# Nanobody changes against a cupin type-2 domain protein

The target is a cupin type-2 domain-containing protein from Gammaproteobacteria.

Target sequence: MGSKCPSSVLTGFDVESTSRDHHVLGSVYYGAPNYHDSSAIFFNHRTPVLKPEQRIRKRFVHRNKKGGIALENLTHHHKGGLLQGNIHIIEPGVASDGQIEHHGEEMGYVLEGEIALYLGEEIYTLSVGDSFYFPSNVPHGYRNIGQSTAKVLWVNTPVTF

Starting nanobody, numbered sequentially along the chain: EVQLVESGGGLVQAGGSLRLSCAASGFTLDDHMVTWYRQAPGKEREWVAAIFFGGGINYADSVKGRFTISRDNSKNTVYLQMNSLKPEDTAVYYCNVPEVDESSNPVAYWGQGTQVTVSS

Folding the sequences together gives this model.
Amino acid sequence: MGSKCPSSVLTGFDVESTSRDHHVLGSVYYGAPNYHDSSAIFFNHRTPVLKPEQRIRKRFVHRNKKGGIALENLTHHHKGGLLQGNIHIIEPGVASDGQIEHHGEEMGYVLEGEIALYLGEEIYTLSVGDSFYFPSNVPHGYRNIGQSTAKVLWVNTPVTF
Amino acid sequence: EVQLVESGGGLVQAGGSLRLSCAASGFTLDDHMVTWYRQAPGKEREWVAAIFFGGGINYADSVKGRFTISRDNSKNTVYLQMNSLKPEDTAVYYCNVPEVDESSNPVAYWGQGTQVTVSS
């Protein structure tokens, strides 16, 4: 079940587990815009509101180290979307990996715990309530430097997965 | 005592190759982000290549396809293989390791740099 994660900060991780989609196995037919004769129950992604129980959580395990990061989607997939929002749920001591996106931007907000944010040659230690923003054109990553799970609201453009 | 020592710089003709080394002592590199930077006279320091905590690798556009970063954990060393060198690659090359110490304070370790000169 492992596959490479396309996120700019999770490129060294494999997808460990899948949650089923929101309502029914296979009922979400491949986003075809002209769904017109399928018998599958299609539970819509048409509302702009995503309640906590409807979020998809995917856990990514570090390819070469113990521990993992879970992403909890705050935005649903759709063609042409520019923003991708997730909650990053980071086990103690776990570090991201990273990638560069020359035309992208990143922002975030620490919901729980404490992280170190690596931006180019700088590190910033962040705690609950801190926010950040940067253009994605420098090497970047993070590590949970606390003793408990950290949670970070993270929004990026463009959509990376 | 934490130290980073770059080596492998020198004078080379355009089109040639050099292999830079960044050897660490006082800590292990295998779970660290390591970035090669370079600075030419009169220019701002710029990143060149990075290898991340889990082994992810990124290159600046100006060096993609010509430079290769790698890590050898048995030697606690990160390498930068530079091929097809151009005069505009002339610079002092530095390795950088950002770290958070025991008190959660950020610390950045830098080597002293190694000069690369590419003649036309």

All structures and effects on binding are computed, not measured.

## CDR2 and the middle of CDR3

In step 1, predicted binding worsens with N58F. In the parent, N58 of CDR2 hydrogen-bonds to the backbone of target G98 and I100. Phenylalanine lies against the same loop but has no polar group to make those bonds, which probably explains the decline. Binder D61 also loses its hydrogen bond to target H102.

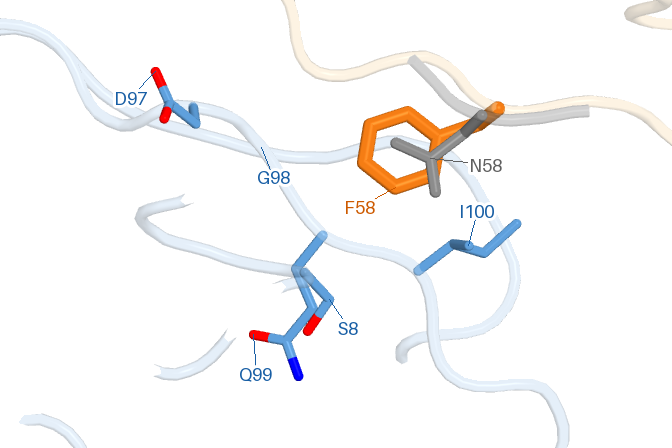
N58F beside target G98, Q99 and I100, with the old side chain gray, the new one orange and target residues blue. Throughout, dashed lines are the polar contacts of just the one model drawn; the text counts only contacts that most of the models share.

Step 2 combines F53H in CDR2 with P98V in CDR3 and produces weaker predicted binding. Both positions lose contact with target Y118, although H53 gains a backbone hydrogen bond to target D97 and V98 reaches target E121. Binder E99 picks up Y118 and replaces binder D31 as the salt-bridge partner of target R143, apparently without compensating.

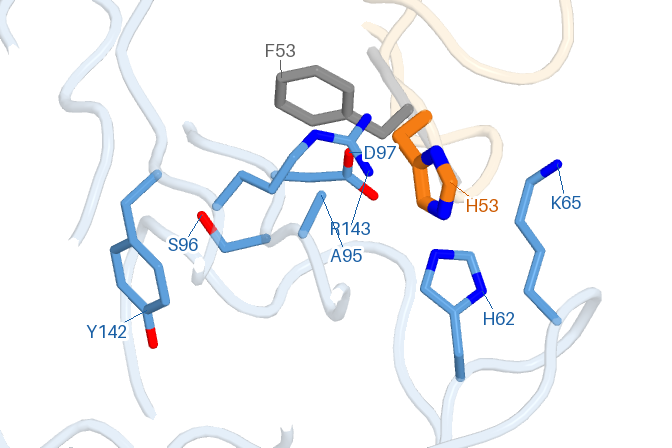
F53H near target A95, S96 and D97.

The S104A variant of step 3 shows essentially no predicted gain or loss, and the parent stays. In CDR3, serine only grazes target E114, T125 and I145, and alanine still brushes the latter two, so the hydroxyl seems to contribute little.

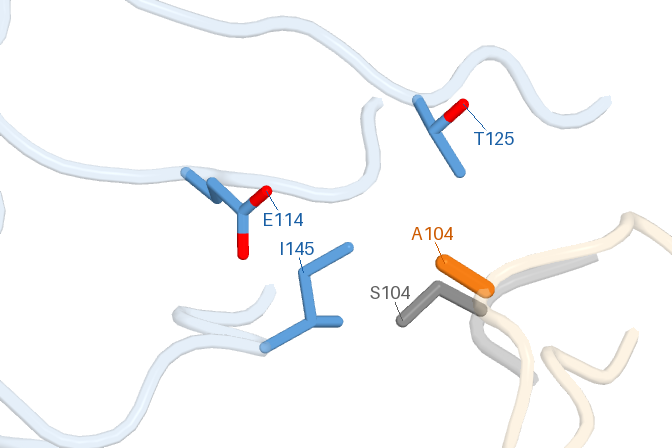
S104A near target E114, T125 and I145.

In step 4, the expectation is that P106N greatly weakens binding. The CDR3 proline rests against target I123, whereas the asparagine cannot be placed reliably. Proline may supply both a nonpolar surface and loop rigidity, but there are no dependable new contacts to explain the size of the loss.

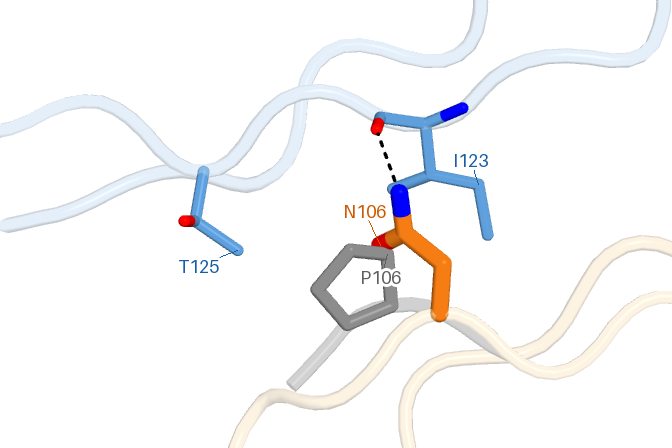
P106N with target I123 and T125.

With F53Y and G54D in step 5, modelled affinity falls sharply. The ring at 53 leaves target S96 and Y118 for H62 and K65, hydrogen-bonding to H62. D54 touches target G12 but brings a negative charge close to target D97, and binder D31 loses its salt bridge to target R143. Both repulsion and the shifted ring could contribute.

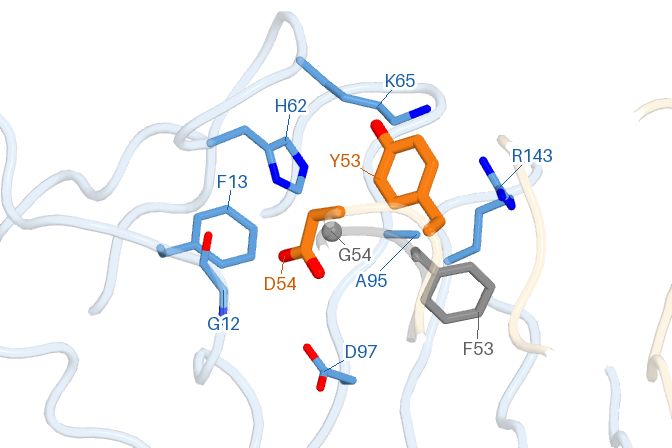
F53Y and G54D among target G12, H62, K65 and D97.

The binder bearing F52Q and F53D, step 6, is predicted to engage the target far less tightly than the parent. F52 normally covers target D97, G98, P139 and H140, while F53 meets target A95, S96 and Y118. Neither replacement has a reliable position. Exchanging both rings for polar side chains plausibly removes much of CDR2's packing surface.

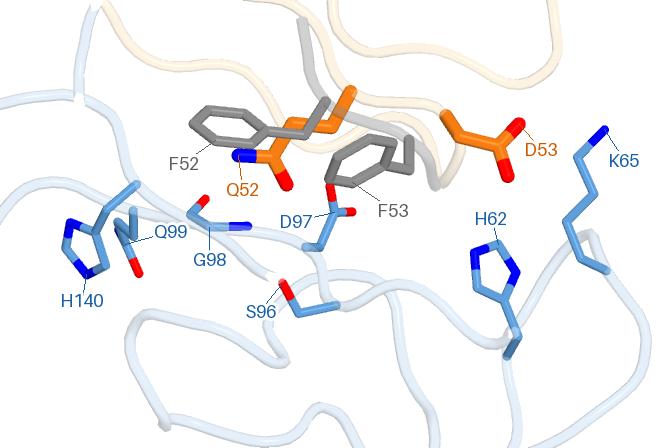
F52Q and F53D laid onto the parent's pose, near target S96, D97, G98 and H140.

In step 7, computed binding improves with G56S and S104K. In CDR2, S56 keeps the backbone hydrogen bond to target D97 and adds side-chain bonds to target D97 and T11. In CDR3, the long lysine lies along target E114 and I145 and forms a salt bridge with E114, which serine scarcely reached. Either change or both could account for the gain, and both pass into the new parent.

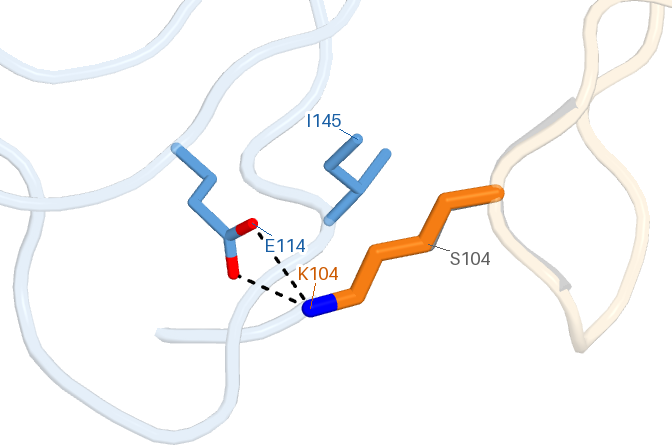
S104K beside target E114 and I145.

Step 8, F53Y with G54K, yields much weaker predicted binding. Y53 keeps target A95 but loses S96 and Y118. K54 meets target H62 and gives up the glycine's backbone hydrogen bond to target D97. Since either charge at 54 fares badly alongside Y53, repulsion alone cannot explain both results. The loop may need glycine's flexibility, or the tyrosine hydroxyl may fit poorly.

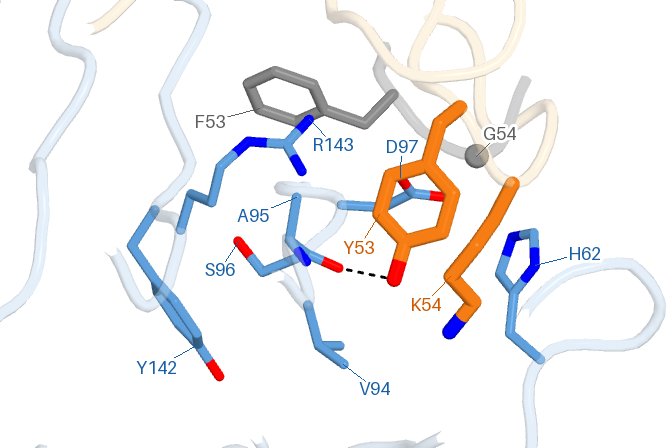
F53Y and G54K near target H62, A95, S96 and D97.

## CDR3 around target I123

The V107F variant of step 9 is dropped, as it is predicted to bind worse. Valine and phenylalanine both only skim target I123, so their own contacts do not explain the result. Binder V100 loses target I145 and binder P106 loses target T125, suggesting that the bulkier ring unsettles CDR3.

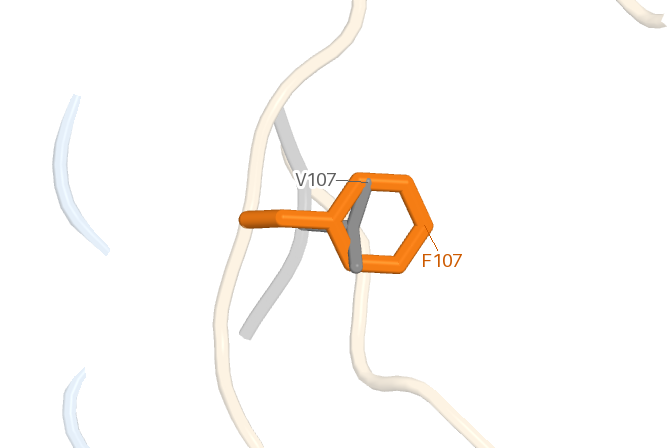
V107F, with no target residue close enough to be drawn.

In step 10, P98K is expected to strengthen binding. Lysine preserves proline's contacts with target Y118 and I123, extends to E121 and E122, and hydrogen-bonds to the backbone of target G120. A long aliphatic chain ending in a positive charge appears to suit this nonpolar patch with its acidic edge, although no salt bridge is seen. K98 joins S56 and K104 in the parent.

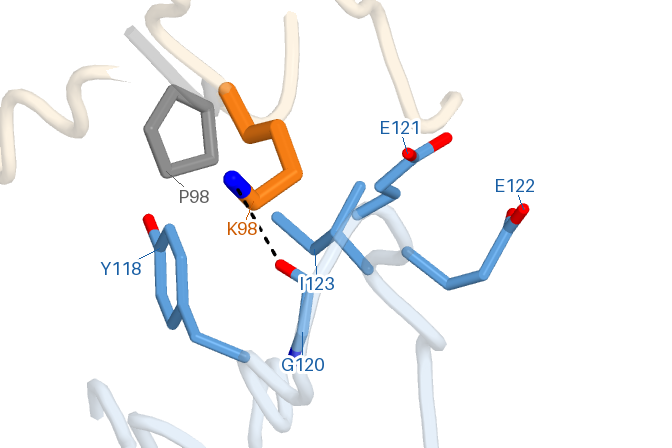
P98K with target Y118, G120, E121, E122 and I123.

## The CDR2 aromatic pair

Predicted affinity decreases with F53L and K98R in step 11. L53 keeps target A95 and Y118, trades R143 for Y142, and adds a backbone hydrogen bond to target D97. R98 bonds to the backbone of target E121 instead of G120 and loses Y118 and E122. Binder Y37, in the framework, also loses its bonds to the backbone of that turn. Arginine's broader tip may fit less well, but its effect cannot be separated from leucine's.

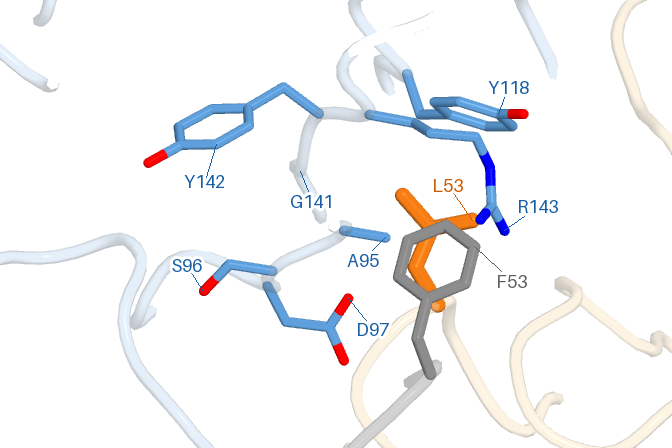
F53L among target A95, D97, Y118, Y142 and R143.

In step 12, the binder bearing F52W is modelled to hold the target about as tightly as the parent, and the change is not kept. Tryptophan retains target D97, P139 and H140 and exchanges G98 for Y118. Binder Y37 now bonds to target E121 in place of the G120 and E121 backbone. The site seems to accept a larger ring, with gains and losses roughly cancelling.

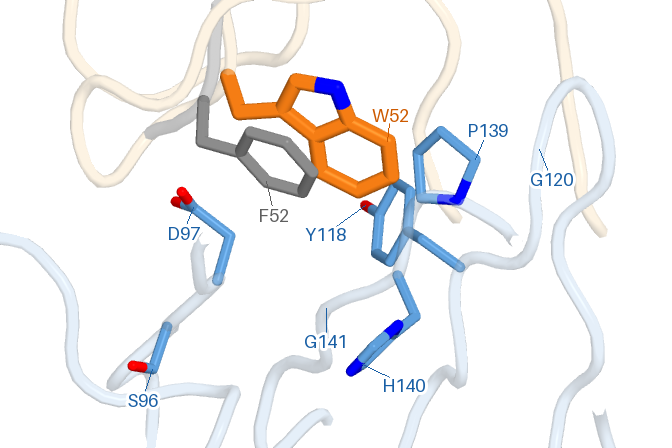
F52W beside target D97, Y118, P139 and H140.

## The target surface around E114, T125 and I145

In step 13, predicted binding worsens with A50S and K104D. Serine in CDR2 loses alanine's contact with target P139 and finds no stable substitute. D104 still touches target I145, but replaces the salt bridge to target E114 with a nearby like charge. The reversal is a plausible cause, though the lost nonpolar contact may matter too.

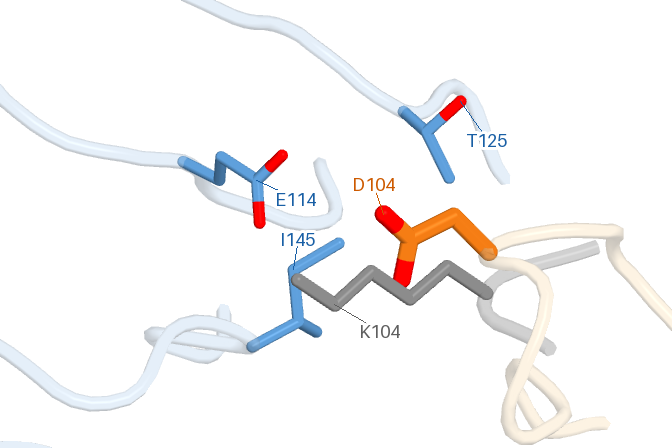
K104D near target E114, T125 and I145.

Step 14 pairs V100I with K104T in CDR3, and the result is weaker computed binding. Binder I100 keeps target I123 but trades T125 and I145 for A116. The short, neutral T104 loses target E114 and I145 and only grazes T125. The decline again fits a useful salt bridge at 104, without isolating it.

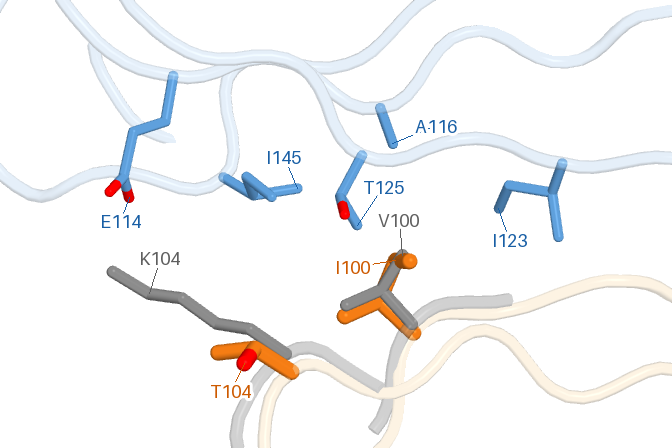
V100I and K104T with target E114, A116, I123, T125 and I145.

The P106V variant of step 15 is predicted to bind worse and is set aside. Valine stays against target I123 but loses T125, while binder M33 leaves target P139 and binder Y37 loses its bonds to the target backbone. As asparagine also fares poorly here, proline's shape may matter beyond its nonpolar character.

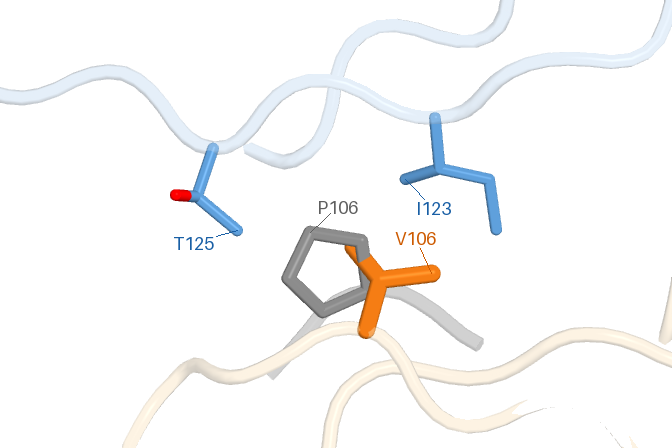
P106V beside target I123 and T125.

## The whole interface

The best design comes from step 10 and carries G56S, P98K and S104K. It is predicted to bind far better than the starting nanobody, with a confidently modelled interface.

Final sequence: EVQLVESGGGLVQAGGSLRLSCAASGFTLDDHMVTWYRQAPGKEREWVAAIFFGGSINYADSVKGRFTISRDNSKNTVYLQMNSLKPEDTAVYYCNVKEVDESKNPVAYWGQGTQVTVSS

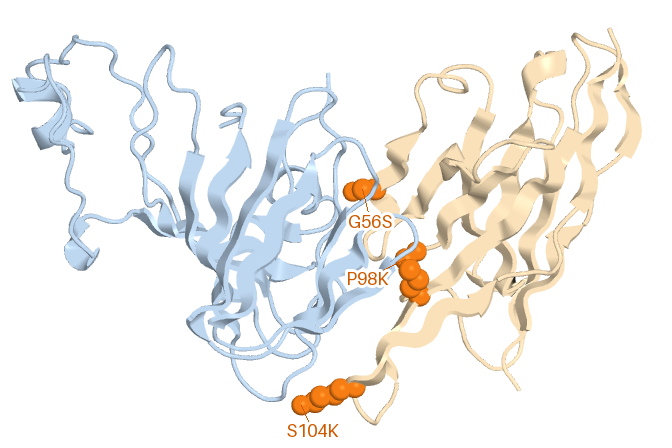
The final complex, with the target pale blue, the binder pale orange and side chains that differ from the start as orange spheres.

In CDR2, the predictions favor an aromatic ring at 52 against target P139 and H140, and phenylalanine at 53 against target A95 and Y118. Small residues at 54 to 56 hydrogen-bond to target D97, and asparagine at 58 bonds to the adjoining target backbone.

In CDR3, they favor lysine at 98 beside target G120 to E122, the only gain traced to a single change. Valine at 100 and proline at 106 cover target I123 and T125, and lysine at 104, favored together with S56, pairs with target E114. Binder D31, Y37 and R45 add polar contacts with target K65, R143 and E121, but their importance is untested.

The predictions argue against polar replacement of the aromatic pair, charged residues at 54 combined with tyrosine at 53, and acidic side chains near target D97 or E114, though this evidence comes from paired changes. Single changes argue against phenylalanine at 58 or 107 and against replacing P106.